The target was the UPF0223 protein str0998 from Streptococcus thermophilus, and its site comprised a helical surface and an adjoining loop near the N-terminus.

Target sequence: MTKGNYSYPLDPSWSTEEITTVLHFLSQVEKAYESKVDRDQLLEAYKAFKTVVPGKASEKQLDKAFQEASGFSTYQAVRAAKAKEKGFVTLGK

The binder was a nanobody, numbered sequentially along its chain, with this starting sequence: EVQLVESGGGLVQPGRSLTLSCAASGFTAPIVFRTWYRQAPGKQRELVAFIIGPQIYYADSVKGRFTISRDNAKNSIYLQMNSLRPEDTALYYCAAIAKVYPGSTEFDSYWGQGTQVTVSS

Backbone model:
């Protein structure tokens, strides 16, 4: 569950479908910190997210904004998922 | 049943005001994104304004004239449209993005049927 009022780093040029894709990925990252998330599901969501945010610079900016708002790092979540062959990602704050 | 219902559209003269409403009902999971879009005949759908958490955004074409607001008790959003121009003529849609169920990491988008705003002499 999101923490309520913090801002998601969304781009107003995105379609609702693209926004849903980005929100799905960010929600997987939130779940990794708040409880646990399946490694394959997180990476699948990341691949979909990369179709919306393909550039590394844009991804870094989004990660920074999301971390400032939520305290969660998309980079650390994806890195943790890539380090595993299977199972769950659990990060804790 | 999940529904978004727009109201408040109509025919008005240039320079007048309208207030659009969008009531949400039947949602069992959190709504995380609420927005107004519009589509004029022969044109692509255009973002007008959105609310996500405390964040509000307006398209450049409506800044200073339109105000989006939210009433959580009525599960509704509003669009106050002042100083209306003929180019504001469009079908105005309310849209929302919500979790599929409480605790889901999946989201769906929901759309109303639209309410027509016509600005003409």
């Amino acid at each position: 569950m999101t923490k309520g009022n913090y801002s998601y780093p969304l781009d107003p040029s995105w379609s609702t479908e693209e926004i849903t894709t980005v929100l799905h990925f960010l929600s997987q990252v939130e779940k990794a910190y708040e409880s646990k998330v399946d490694r394959d599901q997180l990476l699948e969501a990341y691949k979909a997210f990369k179709t919306v945010v393909p550039g590394k610079a844009s991804e870094k900016q989004l990660d920074k904004a999301f971390q400032e708002a939520s305290g969660f790092s998309t980079y650390q979540a994806v890195r943790a998922a890539k380090a595993k062959e299977k199972g769950f990602v659990t990060l804790g704050k | 049943e999940v529904q978004l219902v727009e109201s408040g559209g109509g025919l008005v003269q240039p320079g007048r005001s309208l207030t659009l409403s969008c009531a949400a009902s039947g949602f069992t999971a959190p709504i995380v994104f609420r927005t107004w879009y519009r589509q004029a005949p022969g044109k692509q759908r255009e973002l007008v304004a959105f609310i996500i958490g405390p964040q509000i955004y307006y398209a450049d074409s409506v800044k200073g004239r339109f105000t989006i607001s939210r009433d959580n008790a009525k599960n509704s959003i509003y669009l106050q449209m002042n100083s209306l121009r003929p180019e504001d003529t469009a079908l105005y849609y309310c849209a929302a993005i919500a979790k599929v169920y409480p605790g889901s990491t999946e989201f769906d988008s929901y759309w109303g049927q639209g309410t027509q705003v016509t600005v003409s002499s």

Initially, the nanobody's CDR3 lay against target helix residues Ile19, Leu23, His24, Ser27 and Gln28, while CDR2 covered target loop residues Tyr8, Leu10 and Pro12. All structures and all judgments of binding came from prediction, not measurement. Each design was built from and compared with the reference, the best design up to that point.

K99P with T105G gave a poorer predicted binder than the starting nanobody. Binder Lys99 had made no stable contact, but Thr105 had hydrogen-bonded to target Gln28 and, through its backbone, to His24. The variant could not be placed reliably, and neither substitution could be blamed alone.

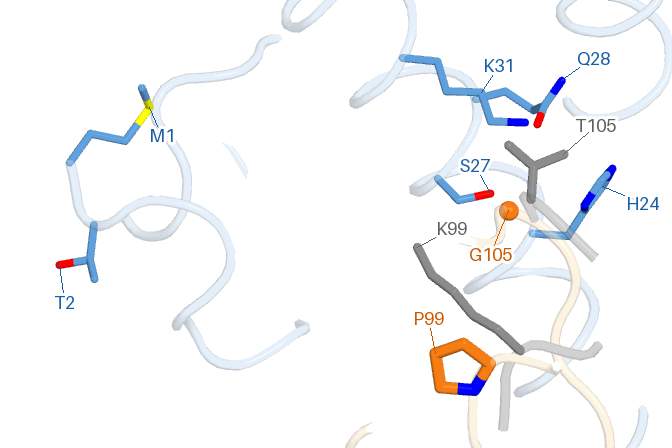
T105G and K99P are shown with target His24, Ser27 and Gln28, with old side chains gray, new ones orange and target residues blue. The close-ups each come from a single predicted structure, whose polar contacts are dashed; the text follows the consensus of the predictions, so the two can differ.

F33A with F107W was favored by the calculation and became the reference. Binder Ala33 gave up the phenylalanine's packing on target Leu10 and Ile19. Trp107 reached target Tyr8 and Thr20 and hydrogen-bonded to Ser27 and the Leu23 backbone. An indole offers more surface than a phenyl ring and adds a donor, but the gain could have come from either substitution.

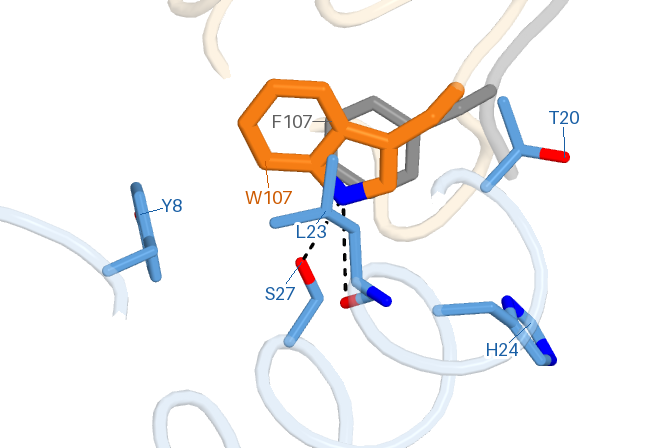
F107W is shown with target Tyr8, Thr20, Leu23 and Ser27.

With G103D, the modelled interface improved, and the substitution was carried forward. The glycine had no persistent contact, whereas the aspartate grazed target Lys31; binder Ser109 also gained packing on target Thr16. Attraction between the carboxylate and the lysine may have helped, although the contact was marginal.

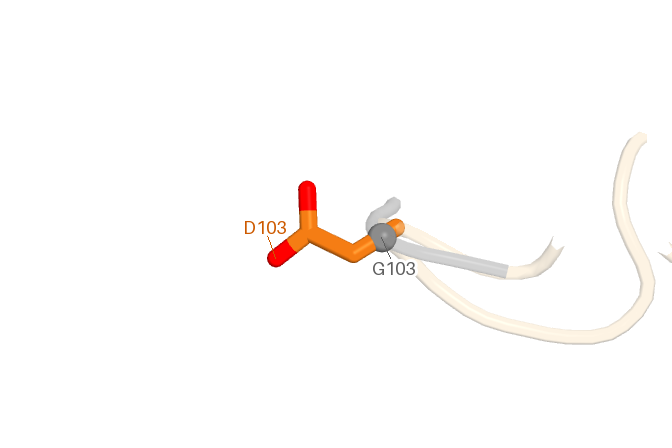
G103D is shown with no target residue near enough to draw.

G53N with W107F left predicted affinity about the same, and the reference stood. Binder Asn53, like the glycine, only brushed the target loop. Phe107 lost the tryptophan's hydrogen bonds but packed against target Thr20, Leu23, His24 and Ser27, suggesting that aromatic packing could suffice there.

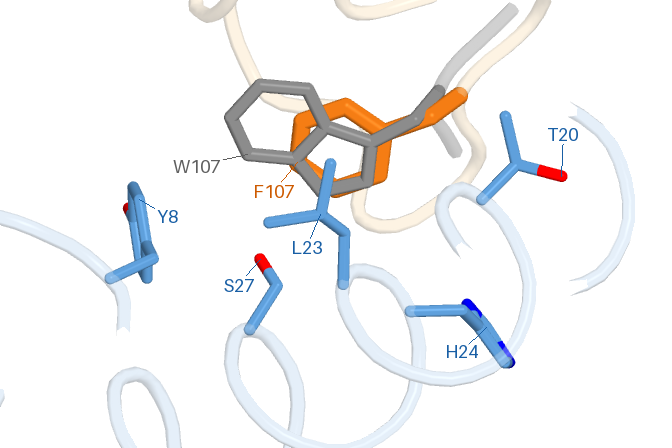
W107F is shown with target Thr20, Leu23, His24 and Ser27.

I52V with S104Y was strongly disfavored. Binder Ile52 had rested on target Leu10, while Ser104 had no regular partner. Shortening the former or enlarging the latter could have disturbed the fit, but without a dependable model of the complex the cause remained open.

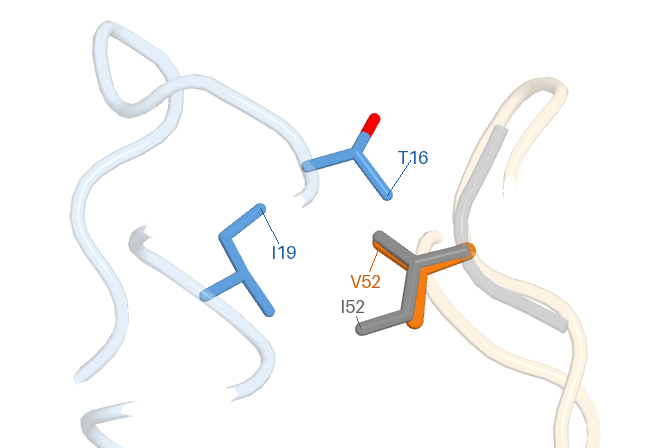
I52V is shown near target Thr16 and Ile19, with the old binder overlaid on the new pose.

F50M with S104D made little difference to the calculation and was not kept. Binder Met50 retained the phenylalanine's contact with target Ile19 but not with Pro12, and Asp104 formed no lasting contact. A flexible hydrophobic side chain apparently could stand in for the ring.

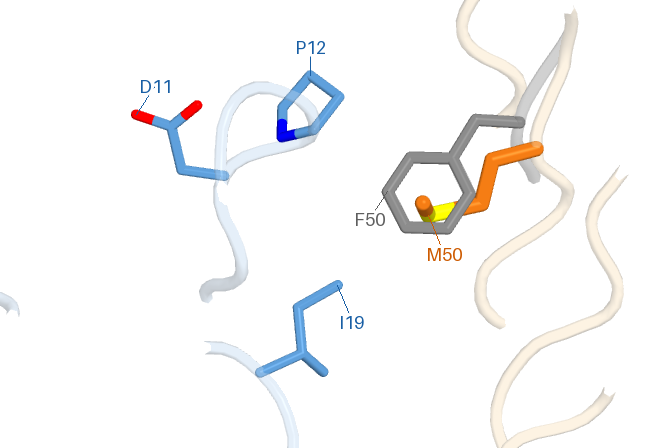
F50M is shown with target Asp11, Pro12 and Ile19.

After T105G and E106D, the modelled interface deteriorated sharply, and no reliable binding arrangement emerged. Binder Thr105 had engaged target His24, Ser27, Gln28 and Lys31, whereas Glu106 had only skimmed His24. Both designs containing Gly105 had now fared poorly, plausibly because glycine removed side-chain contacts and loosened CDR3, though it was not tested alone.

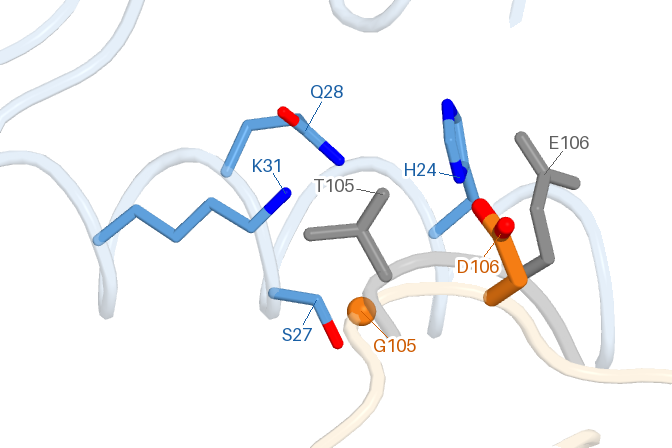
T105G and E106D are shown with target His24, Ser27, Gln28 and Lys31.

W107Y alone produced a much poorer predicted binder. The tyrosine still hydrogen-bonded to target Ser27 but lost the Tyr8 contact and the bond to the Leu23 backbone. Phenylalanine had lost these too without evident cost, so the hydroxyl itself may have fitted badly. Binder Thr105 also stopped packing on target Gln28.

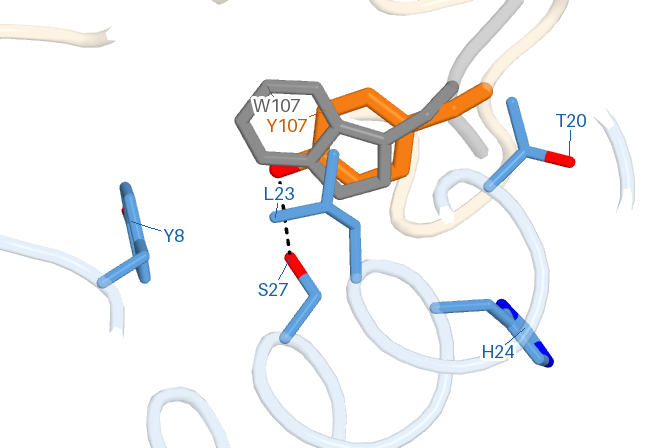
W107Y is shown with target Tyr8, Leu23, His24 and Ser27.

For I52Q with S109N, predicted affinity was slightly higher, and both entered the reference. Binder Gln52 kept the contact with target Leu10, added Ser7 and Tyr8, and hydrogen-bonded to the Tyr8 backbone. Asn109 kept the serine's packing on target Thr16 and bonded to its backbone. Each amide thus found a main-chain partner, a plausible source of the small gain.

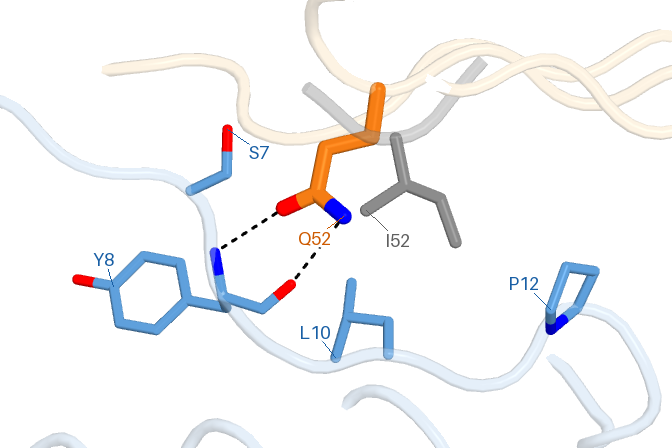
I52Q is shown with target Ser7, Tyr8, Leu10 and Pro12.

W107F with D108E was neither favored nor disfavored, leaving the reference in place. Binder Phe107 again traded hydrogen bonds and the target Tyr8 contact for packing on His24. The longer Glu108 remained, like the aspartate, at the fringe of target Thr20.

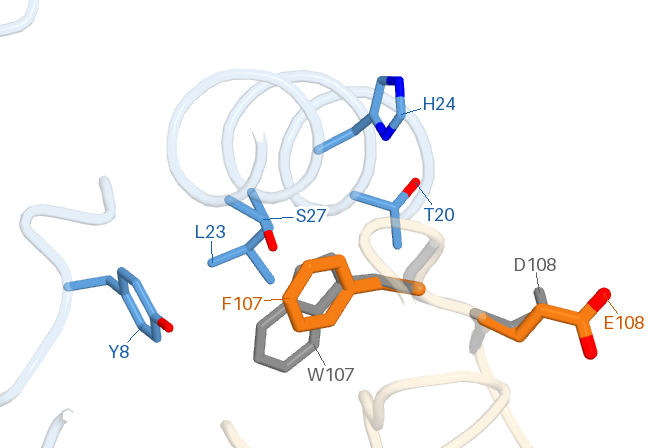
W107F and D108E are shown with target Thr20, Leu23 and His24.

T105W lowered predicted affinity greatly. The tryptophan reached target Glu30 and Glu34, but the threonine's hydrogen bonds to His24 and Gln28 disappeared, as did the bond from binder Asn109 to target Thr16. The ring was probably too bulky for this close, polar approach to the helix.

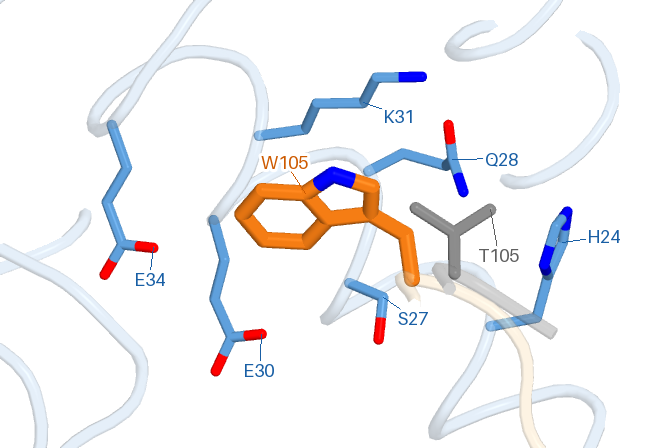
T105W is shown with target His24, Gln28, Glu30 and Glu34.

F50V with N109H was heavily disfavored by the calculation, which could not settle on a credible complex. Binder Phe50 had covered target Leu10 and Pro12, and Asn109 had bonded to the Thr16 backbone. Valine has less reach and histidine a different bonding geometry, so either could have been responsible.

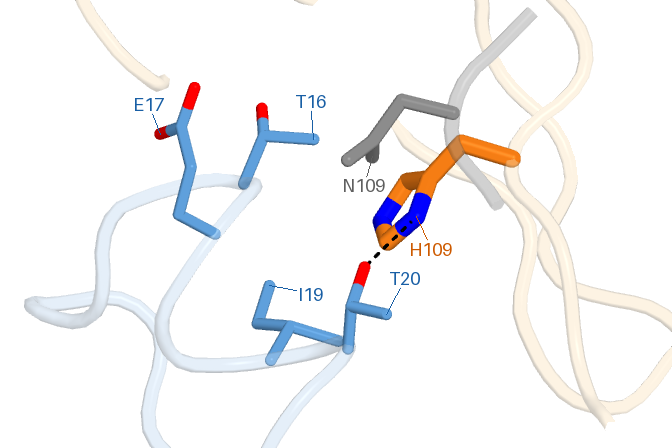
N109H is shown with target Thr16, Glu17, Ile19 and Thr20.

Q52I with W107F yielded a far poorer predicted binder. Binder Ile52 packed on target Tyr8, Leu10 and Leu23, but its side chain could not bond to the Tyr8 backbone, and the hydrogen bonds from binder positions 107 and 109 were also lost. Since Phe107 had been tolerated earlier, losing the glutamine, alone or in combination, was the likelier cause.

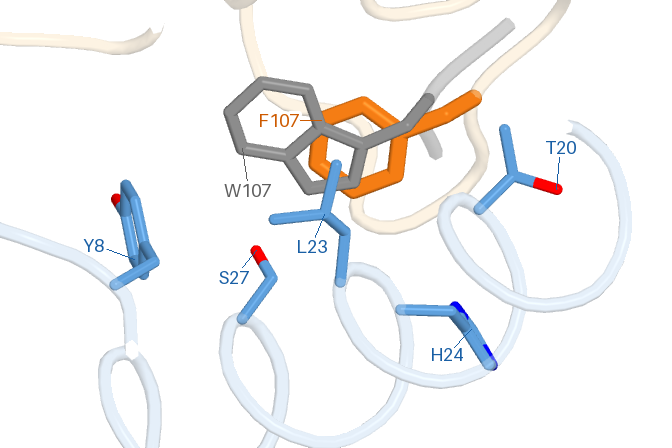
W107F is shown with target Tyr8, Thr20, Leu23 and His24.

With F50N and Q52W, the modelled interface deteriorated severely. Binder Asn50 exchanged hydrophobic packing for a hydrogen bond to the backbone of target Pro12. Trp52 lay against target Leu10, Asp11 and Pro12, abandoning Ser7 and Tyr8. The loop seemed to prefer the previous arrangement, nonpolar at binder position 50 and polar at 52.

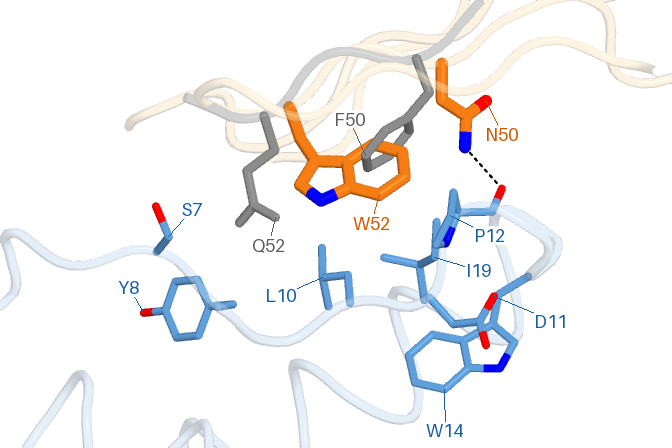
Q52W and F50N are shown with target Tyr8, Leu10, Asp11 and Pro12.

Q52L with W107F gave much lower predicted affinity. Binder Leu52 touched target Tyr8 and Leu10 without the glutamine's backbone bond, while Phe107 packed as before and Asn109 lost its bond to target Thr16. As with isoleucine, nonpolar contact apparently did not replace the amide in this setting.

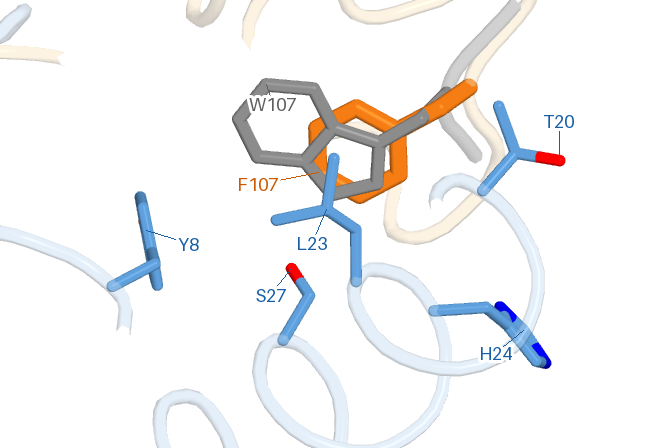
W107F is shown beside target Tyr8, Leu23, His24 and Ser27.

F50L with T105S was disfavored. Binder Leu50 scarcely reached target Leu10 and no longer met Pro12. Ser105 preserved the hydrogen bonds to target His24 and Gln28 and added one to Lys31, but lacked the threonine's packing. Reduced nonpolar contact at either position could explain the decline.

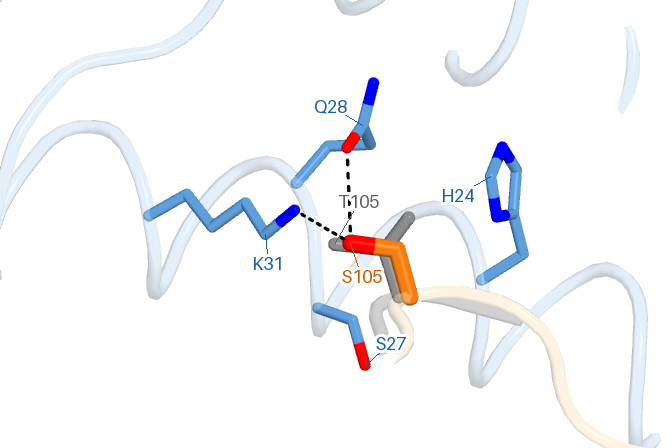
T105S is shown with target His24, Ser27, Gln28 and Lys31.

T105D with W107F made a much poorer predicted binder. Binder Asp105 kept the bonds to target His24 and Gln28 and formed a salt bridge with Lys31, yet no longer packed on Ser27 or Gln28. Phe107 made its usual contacts. The charge pair may not have repaid the lost packing and the cost of partly burying a carboxylate.

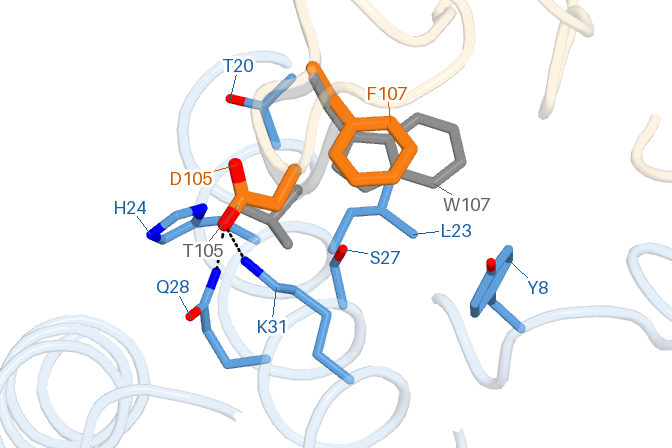
W107F and T105D are shown with target Leu23, His24, Gln28 and Lys31.

W107F alone left predicted affinity essentially unchanged, and the reference kept its tryptophan. The phenylalanine packed on target Thr20, Leu23, His24 and Ser27 without hydrogen bonds. This suggested that the indole's bonds were dispensable, and that the large losses in paired designs depended on the accompanying substitutions at binder positions 52 and 105.

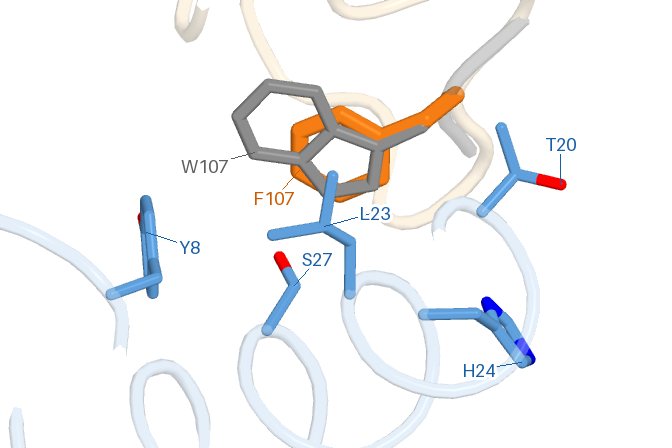
W107F is shown among target Tyr8, Thr20, Leu23, His24 and Ser27.

The best design carried F33A, I52Q, G103D, F107W and S109N. It was a far better predicted binder than the starting nanobody, although its interface was modelled with only moderate confidence.

Final sequence: EVQLVESGGGLVQPGRSLTLSCAASGFTAPIVARTWYRQAPGKQRELVAFIQGPQIYYADSVKGRFTISRDNAKNSIYLQMNSLRPEDTALYYCAAIAKVYPDSTEWDNYWGQGTQVTVSS

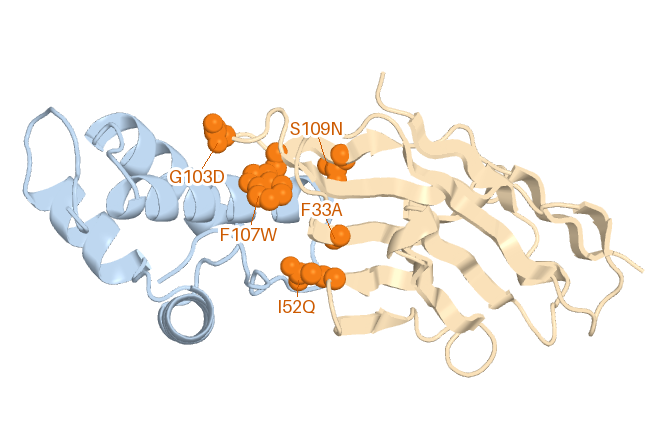
The whole final complex is shown with the target pale blue, the binder pale orange and the substituted side chains as orange spheres.

Against the target helix, the predictions favored a small, branched, polar threonine at binder position 105, which combined packing with hydrogen bonds to target His24 and Gln28. They also favored tryptophan or phenylalanine at 107, over target Leu23, and aspartate at 103, near target Lys31. Against the loop, they favored glutamine at binder position 52, bonded to the target Tyr8 backbone, beside a large hydrophobic residue at 50, phenylalanine or possibly methionine. Binder Ala33 and Asn109, the latter bonded to target Thr16, belonged to favored pairs but were never isolated. The clearest residues to avoid were tyrosine at 107 and tryptophan at 105. Paired substitutions also argued, less directly, against glycine, serine or aspartate at 105, hydrophobic replacements for Gln52, and valine, leucine or asparagine at 50.